Changing a minibinder against an HPt domain protein

The starting design was a helical minibinder of 91 residues that sat against an HPt domain-containing protein from Carboxylicivirga. All structures and binding effects described here come from computation, and none was measured in an experiment.

Target sequence: MDVKNIFIKETSDNLAVLEQELVALVQPSKRALEIVIRTMHNIKGTAPMVGYNTLPIIAQPIEKAYNKALSSGEDIDHTMVDKTIHAVSILKDLLISEEAHTPQTKEEQKVLVDYFNSING

Starting binder: SLPLSEEERERARKIREAGEELIEKLAKEKGMLSNSIKAAIRNFVEDIIRTGSFEEALEALEKLTKNMDKDYKKSLMEGVEEYREKLKKIN

A model of the two together, with the target as the first chain:
């Protein structure tokens, strides 16, 4: 079986579902939080297996932030949702080609990672 | 393709069955739900059947997972060790 092609297709589909769940809601449901956590967990764990070393850098702090929110029961504010949607857009682009990574995208990635790390403490 | 004896087919079936149990356990207990990790485990299982060598298949899996997140890899390899013990009972 071709593990890389399976990863790309599954991750693309999961990011699309995740984006739809976040865009449609004023407050993300428990299901939406679990989809974020699962998607980022799978990216963190399996992306390096198929040569995607940048995706885990973005995925890990997001997974941690959403796990914290799910366990605490605290509402997720619009800023966190917006940053997640932005990160999903970047993840989708990087999934297609890491050569699409530009100085602008690298700066956006840093801003997003710094944001989620500030939440995580 | 090489013809397989009835005994060899039954052994392969048991090895695959134990492999699917490993996949299910990792999904349920460790959240390893992605189809990419399931495919990697299924390839590992087929390598065992093809070569007759757990150690040779494990070497390939270790190479594939070299850069995997260490906590994720630890969970995978703990499951693989339990799977090794189950395979010792298939003969």
């Amino acid at each position: 079986m071709d593990v890389k092609n399976i990863f790309i297709k599954e991750t693309s589909d999961n990011l699309a579902v995740l984006e739809q769940e976040l865009v449609a809601l004023v407050q993300p449901s428990k299901r939406a939080l679990e989809i974020v956590i699962r998607t980022m967990h799978n990216i963190k764990g399996t992306a390096p297996m198929v040569g995607y070393n940048t995706l885990p850098i973005i995925a890990q702090p997001i997974e941690k932030a959403y796990n914290k929110a799910l366990s605490s029961g605290e509402d997720i504010d619009h800023t966190m949702v917006d940053k997640t949607i932005h990160a999903v857009s970047i993840l989708k682009d990087l999934l297609i080609s890491e050569e699409a990574h530009t100085p602008q995208t690298k700066e956006e990635q840093k801003v997003l990672v710094d944001y989620f790390n500030s939440i995580n403490g | 393709s090489l013809p397989l004896s009835e005994e060899e087919r039954e052994r392969a079936r048991k090895i695959r069955e134990a492999g699917e149990e490993l996949i299910e356990k990792l999904a349920k207990e460790k959240g390893m739900l992605s189809n990419s990790i399931k495919a990697a485990i299924r390839n590992f299982v087929e390598d065992i059947i093809r070569t007759g060598s757990f150690e040779e298949a494990l070497e390939a899996l270790e190479k594939l997972t070299k850069n995997m997140d260490k906590d994720y890899k630890k969970s995978l390899m703990e499951g693989v060790e339990e799977y090794r013990e189950k395979l010792k009972k298939i003969n």

The binder's second helix lay along target M1, F7, E10, T46 and M49, and the loop leading into it touched target R38 and N42. Binder L64 and M68 also met target M49, while binder D69 and Y72 covered the target's H41 to T46 stretch.

Trial 1 made four changes to the binder: S34->K, S36->K, N43->L and L64->E. S34 had touched target N42, S36 had met F7 and hydrogen-bonded to T46, N43 had bonded to the M1 backbone, and L64 had rested on M49. Predicted affinity was far lower, with no reliable pose. Charges beside greasy target residues may have been costly.

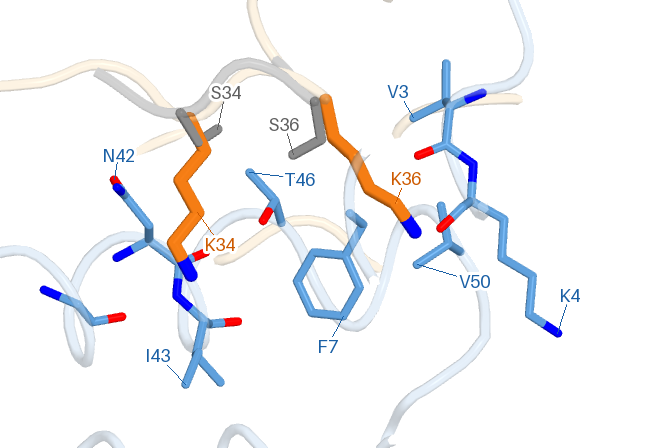
S36->K and S34->K on the earlier pose near target F7, N42 and T46, with old side chains gray, new ones orange and target residues blue. Only one of the repeated predictions is pictured each time, with dashes for its possible hydrogen bonds; the description keeps to bonds found in a majority of the models.

Trial 2 combined S34->L, D69->W and Y72->T, at positions touching target N42, K44 and the H41, G45, T46 patch, respectively. It was predicted to bind far worse and found no dependable placement. Losing the broad aromatic ring is one possible cause.

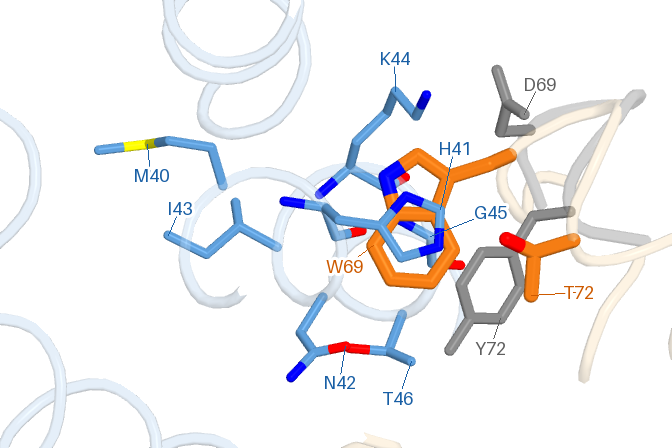
D69->W and Y72->T on the earlier pose, near target H41, K44, G45 and T46.

In trial 3, L33->M, N43->S and L64->F replaced residues contacting target R38, M1 and M49. The variant was far inferior by the score. Its pose was too uncertain to show why.

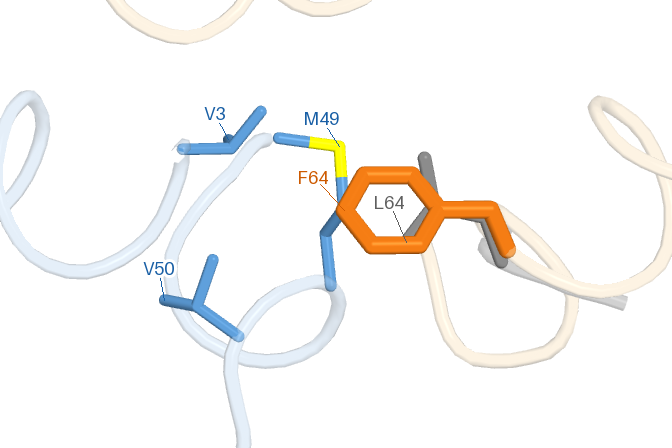
L64->F beside target V3, M49 and V50.

Trial 4 tried S34->Q, M68->W, D69->Q and Y72->N, where the old residues had met target N42, M49, K44 and the patch around G45. It was predicted to bind more weakly. The binder sat differently, with W68 hydrogen-bonded to the target V23 backbone and neither Q69 nor N72 in steady contact, suggesting that the original grip had been lost.

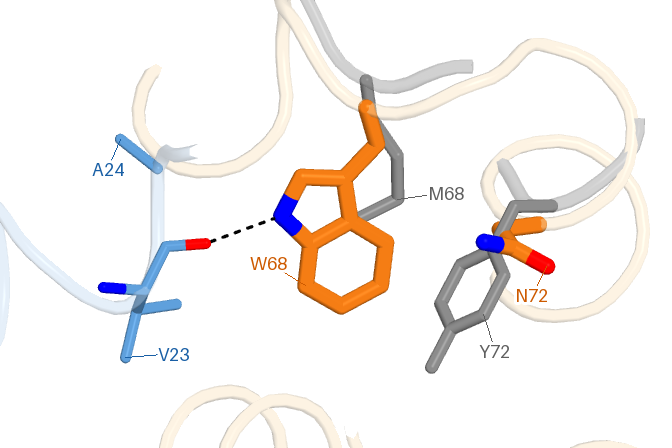
M68->W and Y72->N near target V23 and A24, with the old binder laid onto the new pose.

Trial 5 made one change, L64->Q, at a leucine lying against target M49. Predicted affinity was much lower. The glutamine still reached M49, but its polar amide probably made a poor partner for the oily methionine.

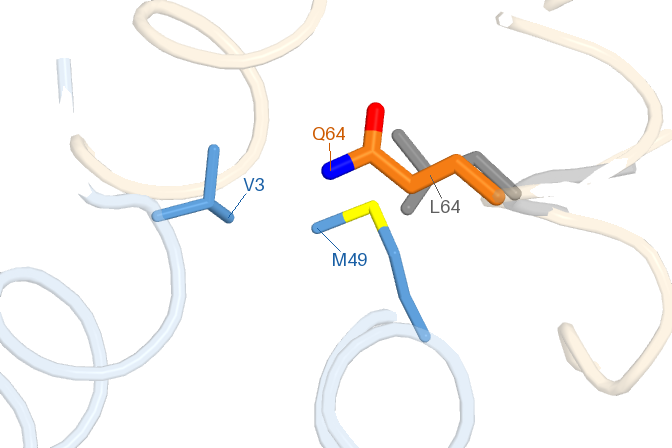
L64->Q beside target V3 and M49.

Trial 6 tested N67->L on a loop residue that only grazed target P48 and N53. This was predicted to bind worse. Leucine grazed the same pair, so the contacts offer no explanation.

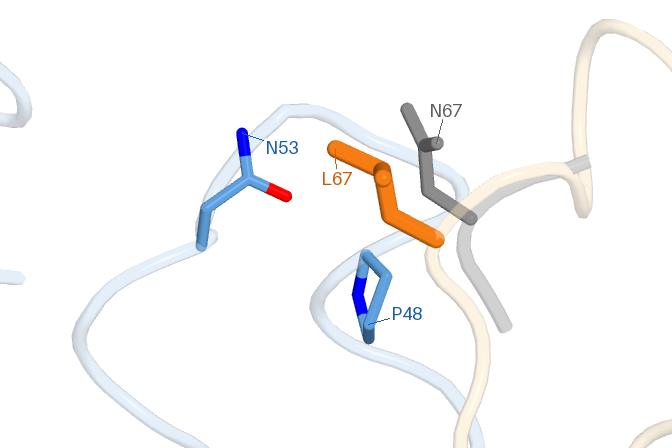
N67->L near target P48 and N53.

Trial 7 brought S36->L, R42->L and D69->E. The serine had contacted target F7 and T46, the arginine M1, and the aspartate K44. Predicted affinity was higher, and this became the running best. L36 spread across target V3, F7, T46 and M49, E69 added a backbone hydrogen bond to G45, and L42 had no lasting contact. Binder K30, L33 and S34 gained hydrogen bonds to target H41, N42 and E10, while I37 and A40 left M49 and N43 lost its bond to M1. Nonpolar contact at 36 may have helped, though no change was isolated.

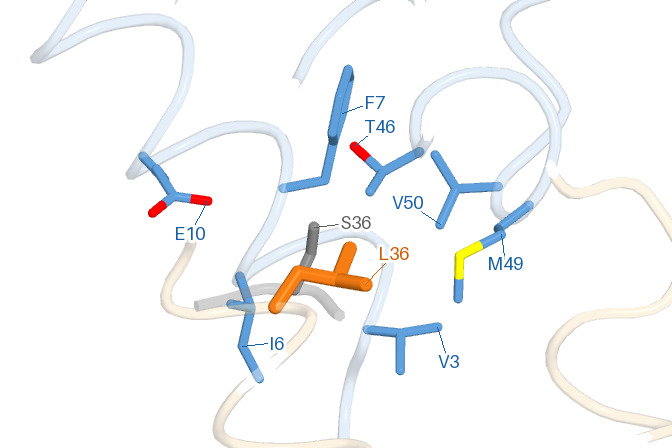
S36->L among target V3, F7, T46 and M49.

Trial 8 applied K30->D, L36->F, A40->E and Y72->W. K30 had a backbone hydrogen bond with target H41, L36 lay in the patch around F7, A40 brushed M1, and Y72 covered H41 to T46 while bonding to N42. The result was far inferior by the score. F36 reached more target residues and W72 bonded to H41, but D30 lost its bond and E40 sat against nonpolar V3. Crowding or the misplaced charge may have outweighed the gains.

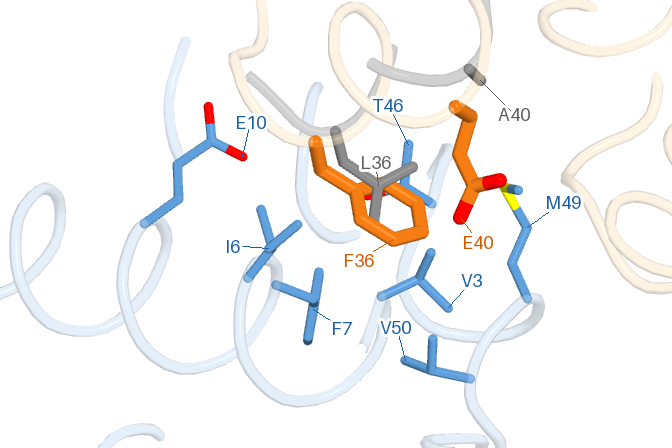
L36->F and A40->E near target V3, I6, F7 and M49.

Trial 9 introduced L33->A, N35->D, A39->P and M68->R, whose predecessors had touched target R38 and N42, E10, M1 and M49, in that order. It was predicted to bind far more weakly, without a settled pose. Proline inside a helix and arginine beside methionine are both plausible culprits.

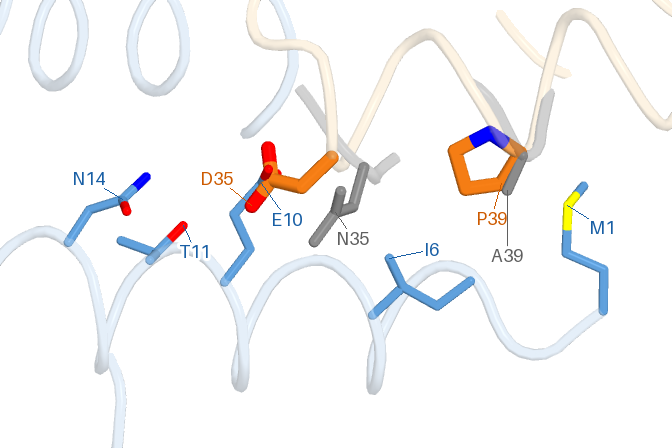
N35->D and A39->P on the earlier pose, near target M1, I6 and E10.

Trial 10 comprised S34->T, L36->K and N43->Q. S34 had hydrogen-bonded to target E10, L36 had occupied the F7 patch, and N43 had no steady partner. Predicted affinity was far lower and the placement unreliable. As in trial 1, lysine at 36 may have been ill suited to its nonpolar surroundings.

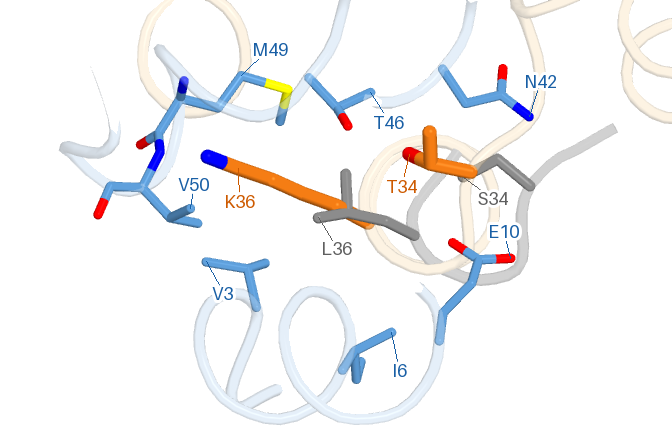
L36->K and S34->T on the earlier pose, near target V3, E10, N42 and M49.

Trial 11 isolated Y72->W, replacing the ring that covered target H41, N42, G45 and T46 and hydrogen-bonded to N42. The binder was predicted to bind much worse, and no trustworthy pose emerged. Perhaps the larger ring did not fit with these neighbors.

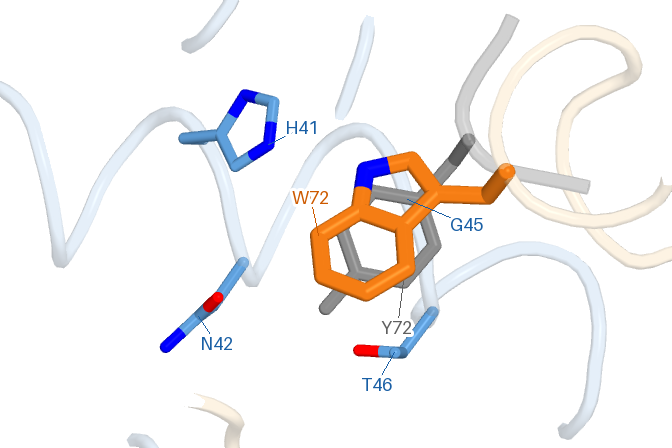
Y72->W beside target H41, N42, G45 and T46.

Trial 12 joined Y72->W, over that same patch, with L33->D, L42->R and E69->P. L33 had contacted target R38 and N42, L42 nothing consistently, and E69 K44 and G45. This variant was predicted to bind more tightly and became the running best. W72 covered the same four target residues, P69 lay on G45 and P48, D33 kept the backbone bond to N42, and R42 had no steady partner. Binder G31 took over the H41 bond from K30, and I37 returned to M49. Tryptophan's value evidently depended on its companions, possibly because proline reshaped the nearby loop.

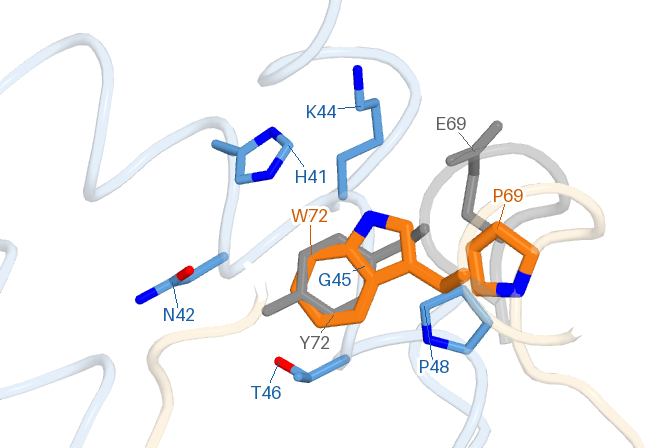
Y72->W and E69->P near target H41, N42, G45, T46 and P48.

Trial 13 changed only L36->A, where leucine now touched target F7 and M49. The design was superior by the score and was carried forward. A36 met target F7 and T46 and made a backbone hydrogen bond to E10. Binder S34 traded its E10 bond for contact with N42, while A39 and A40 settled onto M1 and M49. The smaller side chain probably let the helix seat more closely.

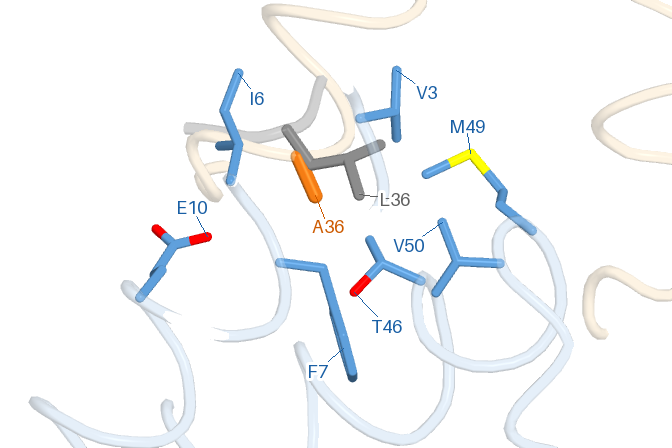
L36->A among target F7, E10, T46 and M49.

In trial 14, G31->A, A39->S and A40->R altered a backbone bonding partner of target H41 and the alanines against M1 and M49. Predicted affinity was much lower, with no credible pose. A long, charged arginine may not have fitted where alanine met methionine.

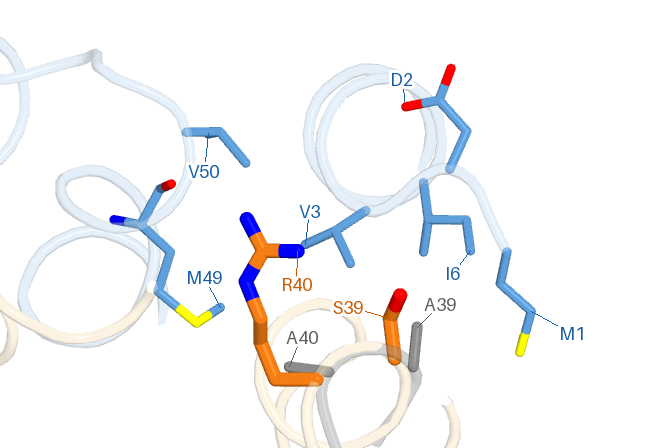
A40->R and A39->S on the earlier pose, near target M1, V3 and M49.

Trial 15 made K30->H, A36->L, N67->F and M68->Q. K30 and N67 had only skimmed target H41 and P48, A36 had met F7, T46 and E10, and M68 had leaned on M49. It was predicted to bind far worse and lacked a clear pose. Undoing trial 13 and putting another amide beside M49 could both have contributed.

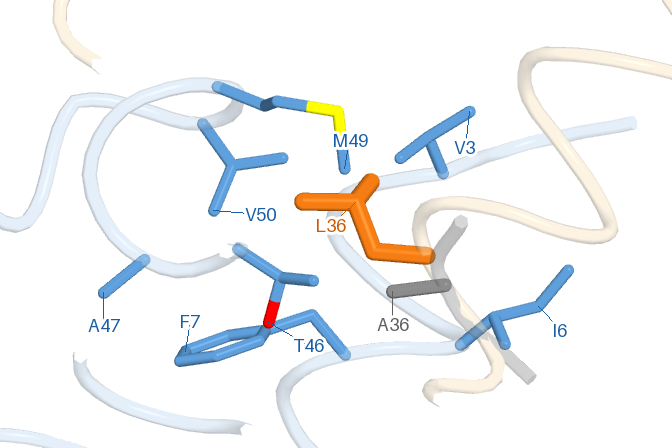
A36->L on the earlier pose, near target F7, T46 and M49.

Trial 16 tested A36->S alone, at the alanine against target F7, T46 and E10. It was predicted to bind much more weakly. Serine kept the F7 contact and the E10 backbone bond, and even hydrogen-bonded to T46. That bond probably failed to repay the cost of stripping water from a hydroxyl, and serine also favors helices less than alanine does.

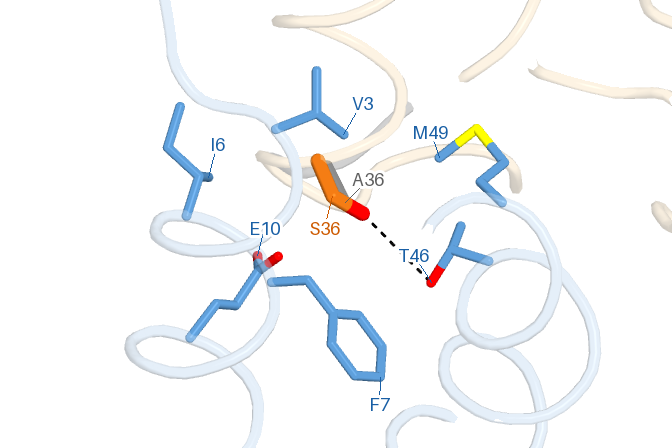
A36->S beside target F7, E10 and T46.

Trial 17 combined A40->E, L64->V, M68->A and W72->F. The first three positions had all touched target M49, and W72 had covered the patch around G45. This was far inferior by the score, with an uncertain pose. Shrinking three nonpolar side chains while adding a charge likely weakened both contact areas.

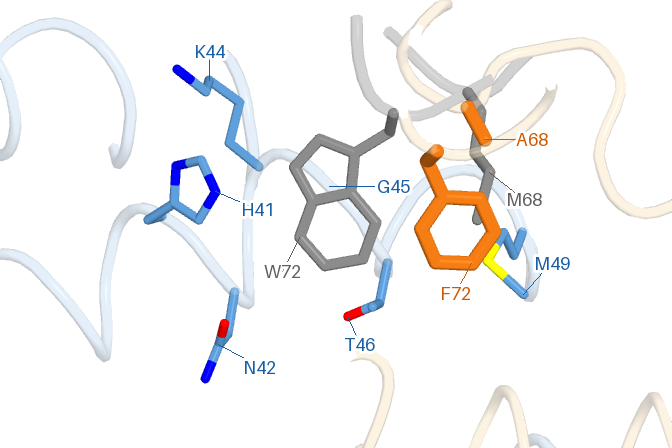
W72->F and M68->A near target H41, G45, T46 and M49.

Trial 18 tried I37->V, N43->Q and N67->H. I37 had rested on target M49, N43 had bonded to the M1 backbone, and N67 had brushed P48. Predicted affinity was far lower. With no reliable pose, the cost of these modest changes went unexplained.

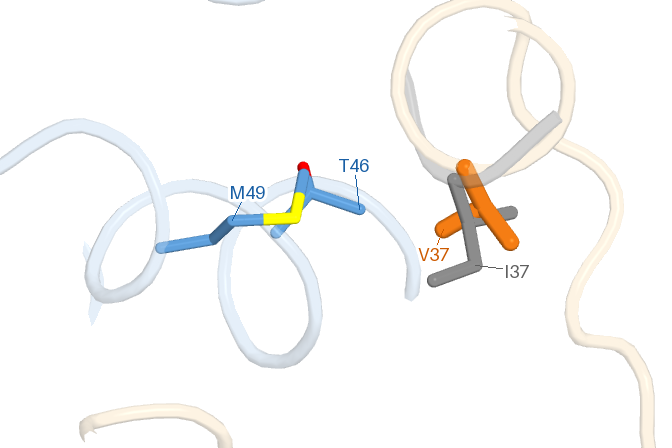
I37->V beside target T46 and M49.

Trial 19 made N35->E, at a residue that touched target E10 and hydrogen-bonded to it through the backbone. Predicted affinity was about the same, and the running best stayed. Both contacts survived despite the neighboring like charges, perhaps because a backbone bond depends little on the side chain.

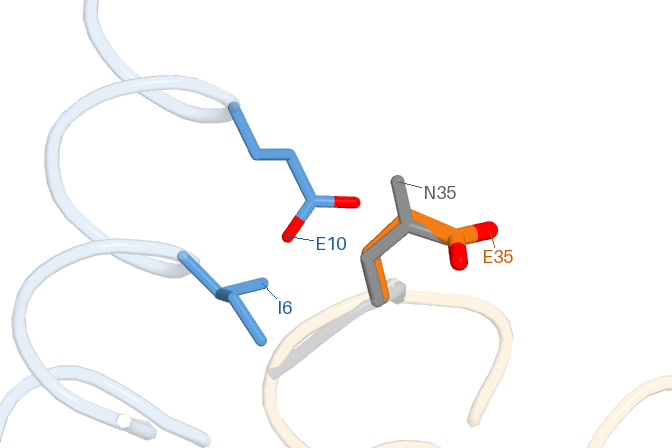
N35->E near target I6 and E10.

The best design overall came from trial 13. It carried L33->D, S36->A, D69->P and Y72->W relative to the start and was predicted to bind far better. Its interface was modelled with confidence and included a salt bridge from binder D33 to target R38.

Final binder: SLPLSEEERERARKIREAGEELIEKLAKEKGMDSNAIKAAIRNFVEDIIRTGSFEEALEALEKLTKNMPKDWKKSLMEGVEEYREKLKKIN

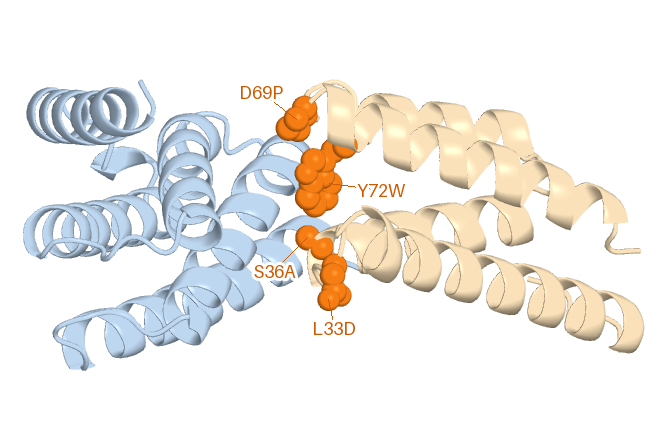
The final complex, with the target pale blue, the binder pale orange and side chains that differ from the start as orange spheres.

For this target, the predictions favor a small nonpolar residue at binder position 36, against target F7 and T46, where alanine beat both leucine and serine in single changes. They favor nonpolar cover for target M49 from binder I37, A40, L64 and M68, with the most direct evidence at 64, and small A39 beside target M1. Binder position 72 appears to need an aromatic ring over target H41, N42, G45 and T46, although tryptophan was favored only in a group that included P69 and D33. Backbone hydrogen bonds from binder 31, 33, 35 and 36 to target H41, N42 and E10 complete the modelled interface, along with N43's bond to the M1 backbone. The predictions argue against new charged or polar groups beside target F7 and M49, bulk at binder 36, and trading the ring at 72 for a small side chain.